User: The target is a DUF2188 domain-containing protein from Xanthomonadales.

Target sequence: MQRTILYVPFNASSRGQWSLRRNADLVGQFATRDEAMRHALALTAAIRHQAGHAVEIKVEDEAGAWHLAPAGTDDEDA

Starting nanobody, numbered sequentially: QVQLQESGGGLVQAGGSLRLSCAASGTISGAYYLGWYRQAPGKEREFVAAIRRNGNTNYADSVKGRFTISRDNAKNTVYLQMNSLKPEDTAVYYCAVRLGEVPSPGNDFYWGQGTQVTVSS

Advisor: All structures and changes in binding here are computed predictions, unconfirmed by measurement.

User: How would you categorise Y32R, R52Q and F109L together: affinity-enhancing, affinity-reducing or neutral?

Advisor: Strongly affinity-reducing, by prediction, with no reliable bound pose. In the parent, here the starting design, CDR2's Arg52 forms a salt bridge with target Glu60, hydrogen-bonds to the backbone of Asp61 and Glu62, and rests against Phe10 and Ala12. Glutamine is shorter and uncharged, so it is the likeliest cause, especially as binder Tyr32 and Phe109 have no stable contacts to lose.

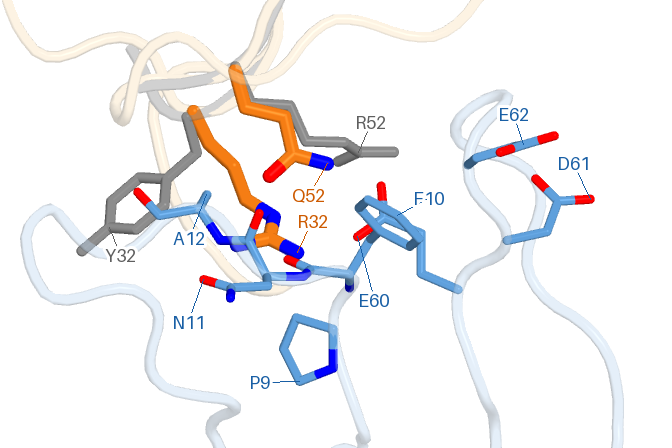
R52Q and Y32R overlaid on the parent's pose near target Phe10, Ala12 and Glu60, with old side chains gray, new ones orange and target residues blue. These views use one predicted model apiece and draw its polar contacts as dashes; the text goes by what most predictions agree on, which may be fewer bonds.

User: Is the N58M, V102L, P103V variant a stronger binder than the parent?

Advisor: No, it is predicted to be weaker, and its placement is uncertain. The parent's Asn58 hydrogen-bonds to target Glu62, while in CDR3, Val102 lies against target Tyr7 and Arg21, and Pro103 against Tyr7 and Trp66. The replacements are all hydrophobic, but extra bulk and the loss of proline's rigid ring may spoil the fit.

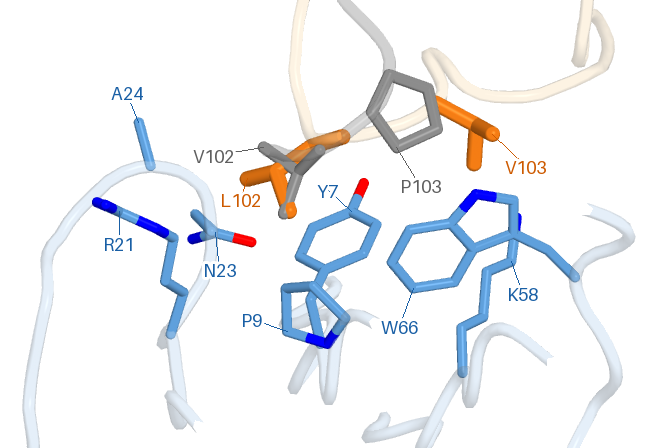
V102L and P103V near target Tyr7, Arg21 and Trp66.

User: Relative to the parent, is the N54I, N58W variant tighter or looser?

Advisor: Neither; predicted affinity is about the same, so the parent stays. In CDR2, Ile54 covers target Ala12 and Ser13 as asparagine does. Trp58 gives up the hydrogen bond to target Glu62 but still lies against it and also reaches Phe10, so added packing may offset the lost bond.

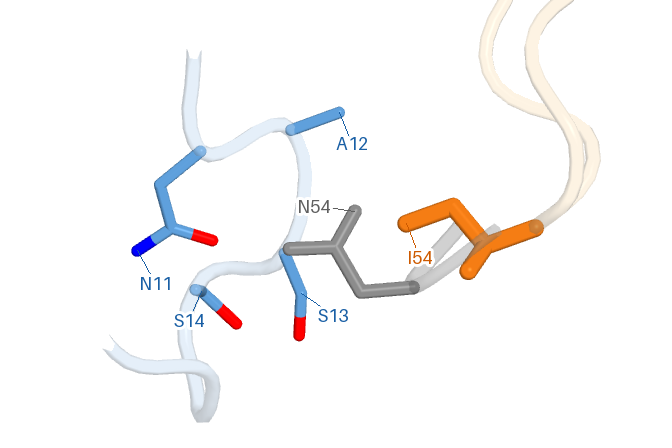
N54I beside target Ala12 and Ser13.

User: Do R98F and F109W weaken or strengthen the binder's grip?

Advisor: They are predicted to weaken it greatly, leaving no dependable pose. The parent's Arg98, in CDR3, pairs with target Glu60, and phenylalanine cannot balance that negative charge. Tryptophan also adds bulk at binder position 109, which may contribute.

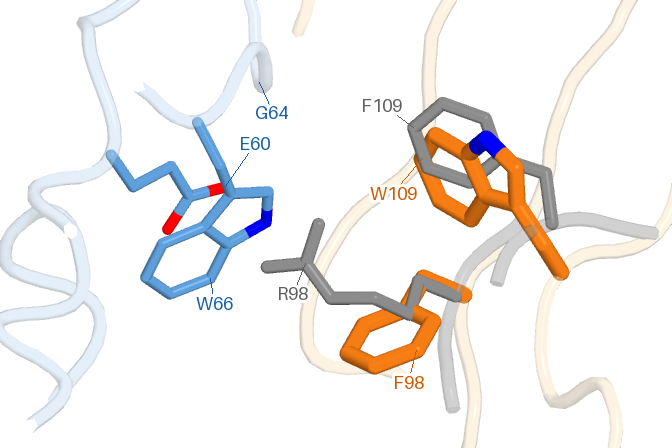
R98F and F109W overlaid on the parent's pose near target Glu60, Gly64 and Trp66.

User: How would you categorise A50G with R98Y?

Advisor: Sharply affinity-reducing in the prediction, again without a convincing pose. Binder Ala50 has no lasting target contact, though glycine could loosen CDR2. Tyr98 can donate a hydrogen bond but lacks the charge for a salt bridge with target Glu60, a loss shared with the previous variant.

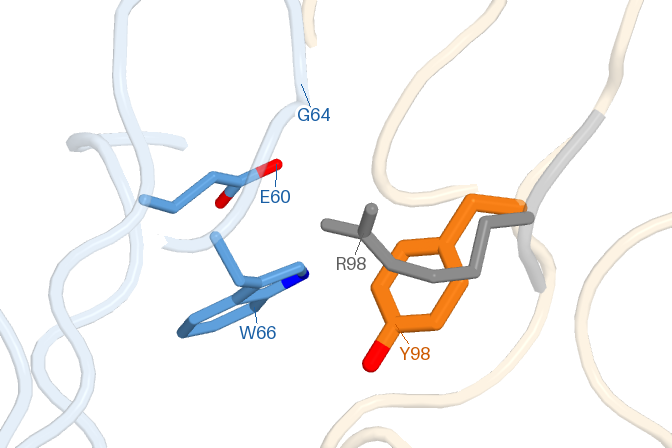
R98Y overlaid on the parent's pose near target Glu60 and Trp66.

User: Is the Y33F, R53I variant a stronger binder?

Advisor: Yes, it is predicted to be stronger, and it becomes the parent. In CDR1, Phe33 loses tyrosine's hydrogen bond to the backbone of target Ala63 but still covers Ala63 and Gly64. Ile53 grazes target Ala12, where arginine has no steady contact. Binder Arg98 now also leans on target Trp66, and binder Phe109 on Gly64. The interface may settle more snugly, though neither replacement can be credited alone.

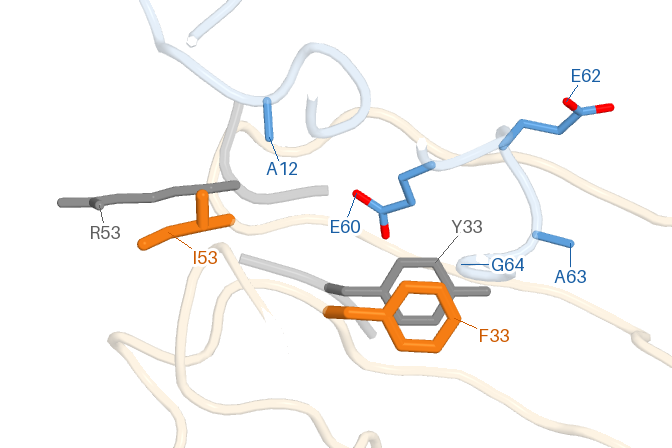
Y33F and R53I near target Ala12, Ala63 and Gly64.

User: Against this parent, is the F33V, I53T, R98K variant tighter or looser?

Advisor: Much looser, by prediction, with no trustworthy pose. Val33 offers less surface than the ring covering target Ala63 and Gly64, and Thr53 adds polarity near target Ala12. Lys98 keeps the positive charge but lacks arginine's flat guanidinium group, which may suit both target Glu60 and Trp66.

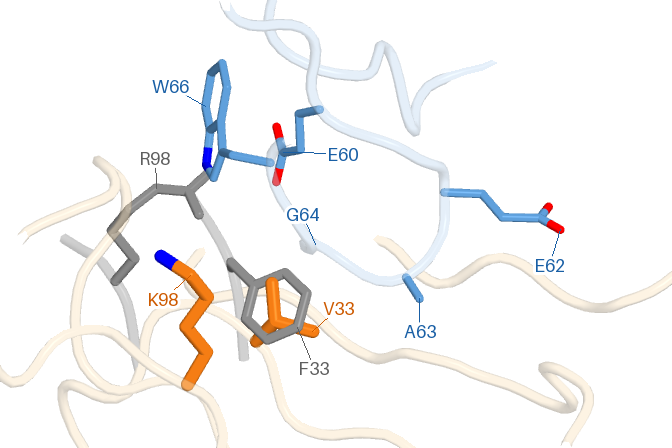
F33V and R98K near target Glu60, Ala63, Gly64 and Trp66.

User: Do A50I, N54S and F109D weaken or strengthen the grip?

Advisor: The predicted grip is far weaker, and the pose is unresolved. Ile50 could crowd a spot where alanine just brushes target Glu62. Ser54 may be too short to copy asparagine's hydrogen bonds to the backbone of target Ala12 and Ser13. Asp109 replaces the ring on target Gly64 with a negative charge, probably unwelcome on this acidic surface.

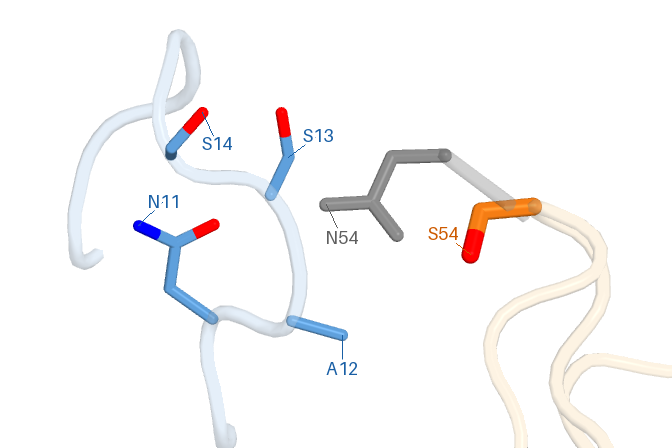
N54S beside target Ala12 and Ser13.

User: How would you categorise Y32L, R98K and P103S?

Advisor: Heavily affinity-reducing, as modelled, with no clear binding pose. The replacements remove the tyrosine now resting on target Ala12, the arginine engaging target Glu60 and Trp66, and the proline against target Tyr7 and Trp66. Both variants with Lys98 fare badly, hinting that charge alone is insufficient, although each carries other replacements.

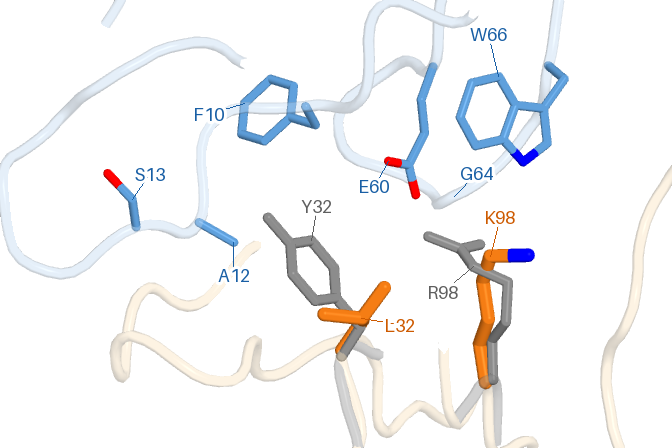
R98K and Y32L overlaid on the parent's pose near target Ala12, Glu60 and Trp66.

User: Is the F33K, N54H, P103I variant a stronger binder?

Advisor: No, it is expected to be far weaker, and no pose is reliable. Lys33 puts a charge where phenylalanine covers target Ala63 and Gly64. His54 may disturb the bonds to the backbone of target Ala12 and Ser13, and Ile103 lacks the proline ring that sits against target Tyr7 and Trp66. Any of these could be responsible.

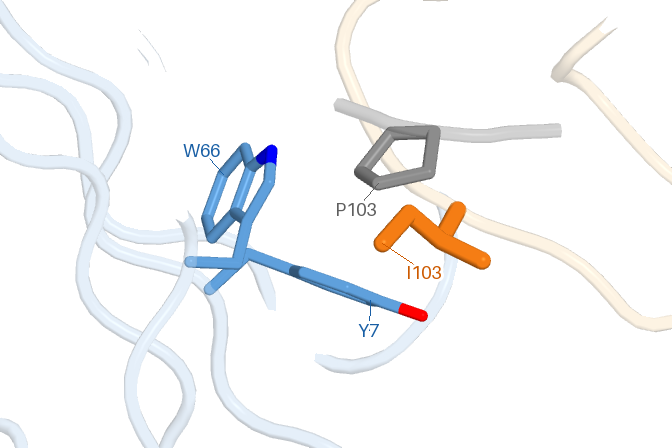
P103I beside target Tyr7 and Trp66.

User: Is the N54S, E101I variant tighter or looser than the parent?

Advisor: Looser, by prediction. Ser54 loses its hold on target Ala12 and Ser13. In CDR3, Ile101 still touches target Pro9 and Arg21, but forfeits glutamate's salt bridge with Arg21 and hydrogen bond to Ser19. Binder Val102 also leaves Arg21. New contacts, from binder Tyr32 to target Glu60 and binder Asn56 to target Ser13, apparently fail to compensate.

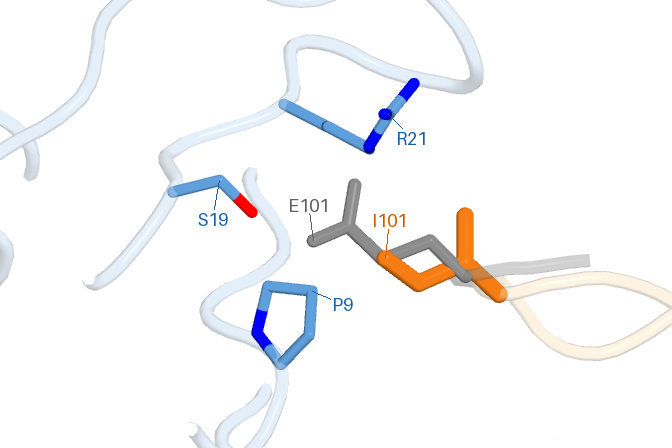
E101I near target Pro9, Ser19 and Arg21.

User: Do N54E, R98M and D108E weaken or strengthen the grip?

Advisor: They weaken it in the model. Glu54 only skims target Ser13 and cannot donate asparagine's side-chain hydrogen bonds. Uncharged Met98 loses target Glu60 and Trp66, and Glu108 loses aspartate's faint contact with Gly64 and Trp66. Binder Phe109 also slips off target Gly64, though binder Val102 gains Trp66.

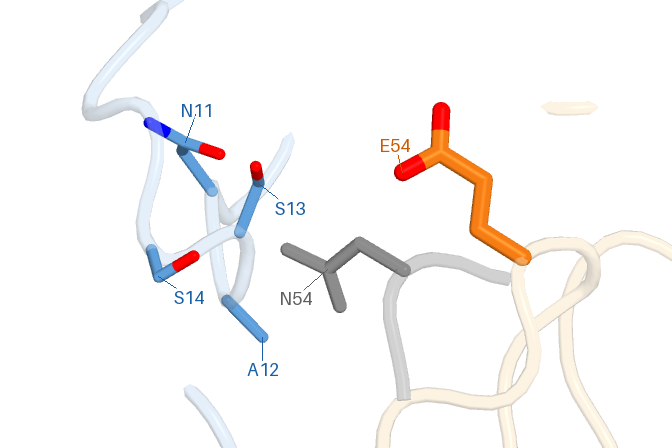
N54E beside target Ala12 and Ser13.

User: How would you categorise R98W with E101F?

Advisor: Strongly affinity-reducing, by prediction, with no credible pose. Two salt bridges become impossible: binder Arg98 with target Glu60, and binder Glu101 with target Arg21. Large aromatic surfaces seem a poor substitute for complementary charges here.

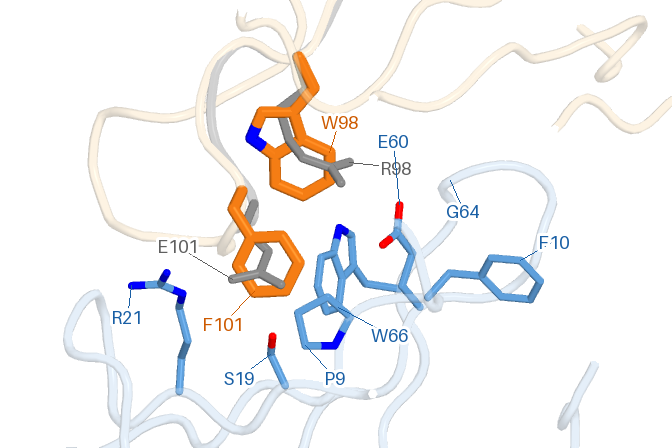
E101F and R98W overlaid on the parent's pose near target Arg21, Glu60 and Trp66.

User: Is the Y32F, N54T, N58L variant a stronger binder?

Advisor: No, it is predicted to be weaker. The packing survives, with Phe32 on target Ala12, Thr54 on Ala12 and Ser13, and Leu58 on Glu62. What disappears is Asn54's hydrogen bonding to the target backbone. That may explain the decline, though leucine beside a charged glutamate could also cost something.

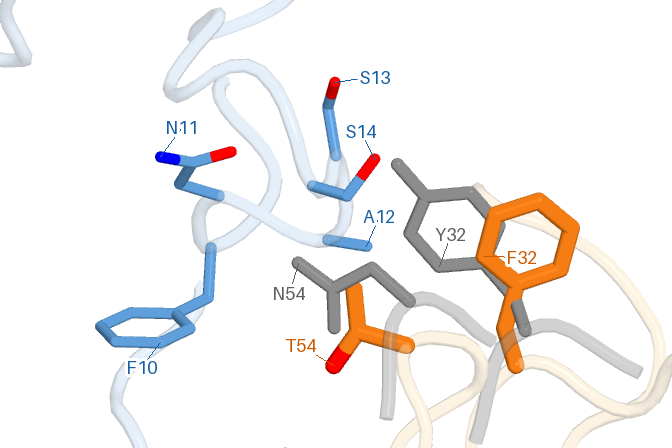
N54T and Y32F near target Ala12 and Ser13.

User: Is the I53V, N56S variant tighter or looser?

Advisor: It is modelled as looser. Val53 loses isoleucine's slight contact with target Ala12, and Ser56 brushes Ala12 where asparagine brushes Asn11. Binder Asn54 also loses its bond to the backbone of target Ala12, suggesting that these CDR2 neighbours help position it.

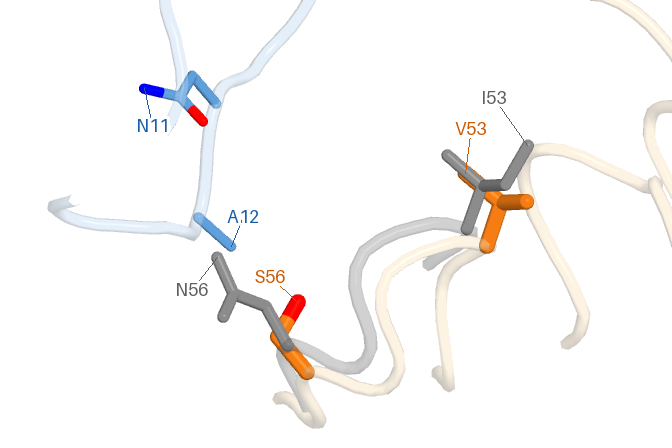
N56S and I53V near target Asn11 and Ala12.

User: Do N54Y, Y59T and S104R weaken or strengthen the grip?

Advisor: They are predicted to strengthen it greatly, and this variant becomes the parent. Tyr54 gives up asparagine's side-chain bonds but still covers target Ala12 and Ser13, reaches Gln17, and forms a backbone-to-backbone hydrogen bond with Ala12. Binder Asn56 now lies against target Asn11 and bonds to the backbone of Asn11 and Ala12. Thr59 only grazes target Glu62, and Arg104, like serine, has no stable contact. Closer pairing of CDR2 with this target loop is a plausible reason, but no replacement is isolated.

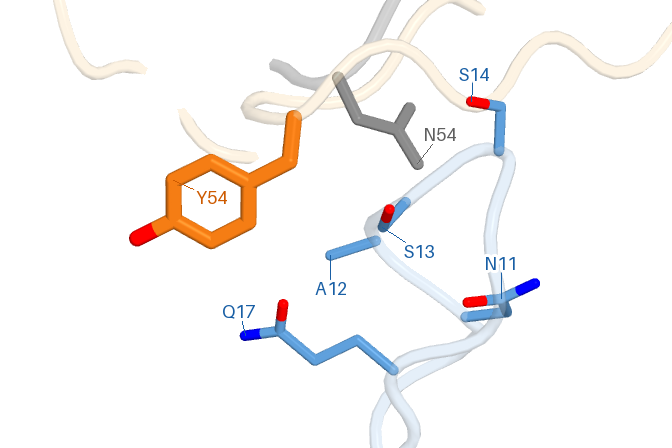
N54Y near target Asn11, Ala12, Ser13 and Gln17.

User: How would you categorise F33Y, Y54N and T59Y?

Advisor: Markedly affinity-reducing, by prediction. All three restore starting residues. Tyr33 regains its bond to the backbone of target Ala63, and binder Ile53 settles on target Ala12, while Tyr59 has no steady contact. However, Asn54 loses target Gln17 and the backbone pairing with Ala12. Binder Asn56 loses its own pairing with Ala12 and its packing on Asn11 and Ala12. This supports the importance of the CDR2 fit and suggests that Arg104, still present, is insufficient alone.

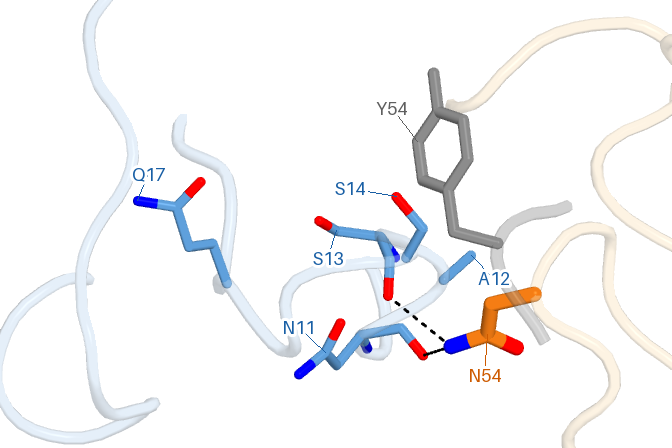
Y54N near target Ala12, Ser13 and Gln17.

User: Is the R98N, D108G, F109Y variant a stronger binder?

Advisor: No, it is computed to be much weaker. Short, neutral Asn98 loses target Glu60 and Trp66, Gly108 loses the hydrogen bond that aspartate makes to Trp66 in this parent, and Tyr109 hardly reaches Gly64. Binder Arg52 and Tyr54 also lose target Ala12, so the disruption seems to spread to CDR2. Binder Val102 gains target Trp66 and binder Arg104 gains Ala24, apparently too little in return.

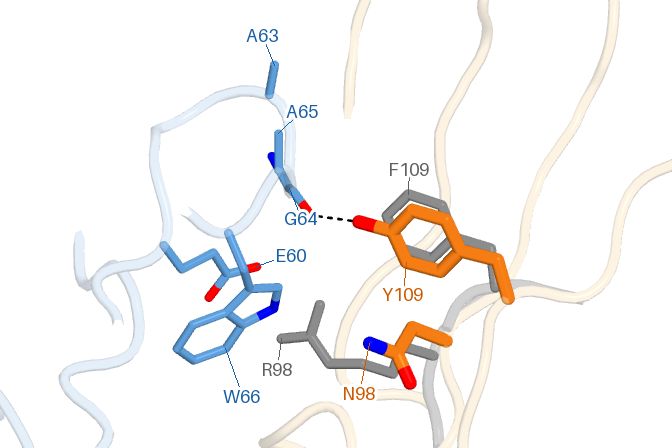
R98N and F109Y near target Glu60, Gly64 and Trp66.

User: Is the N58Y, E101S variant tighter or looser?

Advisor: Far looser, by prediction. Ser101 hydrogen-bonds to target Arg21 but loses the salt bridge, along with the contacts to Pro9 and Ser19. Tyr58 adds target Phe10 and Ala12 to its contact with Glu62, yet binder Tyr54 comes off Ala12. Binder Asn56 trades a bond to the Asn11 backbone for one to Ala12, and binder Arg98 gains one to the Gly64 backbone. The lost charge pair and shifted CDR2 probably outweigh these gains.

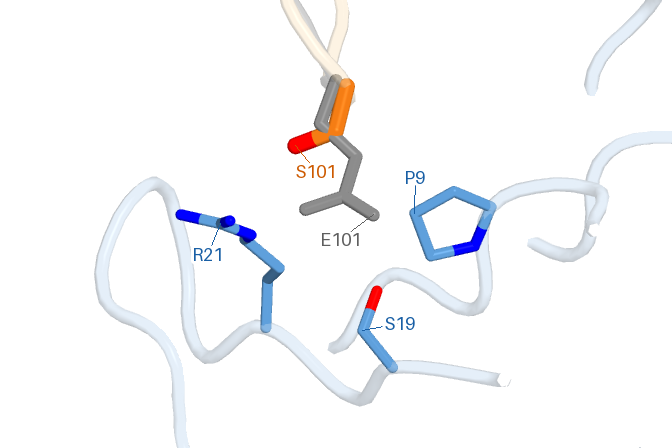
E101S near target Pro9, Ser19 and Arg21.

User: Which design is best overall?

Advisor: The one carrying Y33F, R53I, N54Y, Y59T and S104R. It is predicted to bind far better than the start, with a confidently modelled interface.

Its sequence: QVQLQESGGGLVQAGGSLRLSCAASGTISGAYFLGWYRQAPGKEREFVAAIRIYGNTNTADSVKGRFTISRDNAKNTVYLQMNSLKPEDTAVYYCAVRLGEVPRPGNDFYWGQGTQVTVSS

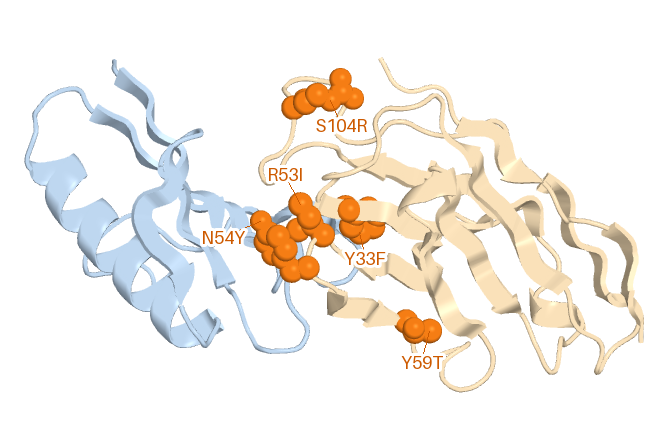
The whole final complex, with the target pale blue, the binder pale orange and side chains that differ from the start as orange spheres.

User: What does this target want from a binder?

Advisor: The predictions favor complementary charges: binder Arg52 and Arg98 facing target Glu60, and binder Glu101 facing target Arg21 and Ser19. Every variant altering one of these fares worse, even with lysine at 98.

They also favor a close CDR2 fit, with binder Tyr54 and Asn56 hydrogen-bonded to the backbone of the target loop around Asn11 and Ala12, and the tyrosine reaching Gln17. Hydrophobic Ile53 may support that fit.

Around these, the modelled interface relies on nonpolar packing. Binder Phe33 and Phe109 cover the target's Ala63 and Gly64 turn, helped by framework Phe47 and a hydrogen bond from framework Tyr37. Compact binder Val102 and Pro103 sit on target Tyr7, with the proline also touching Trp66, to which binder Asp108 hydrogen-bonds.

The predictions argue against trading the charged residues for aromatic or neutral ones, replacing Pro103, putting a small or charged side chain at 33, or using serine, threonine or glutamate at 54. Since every variant combines replacements, these preferences for individual positions remain inferences.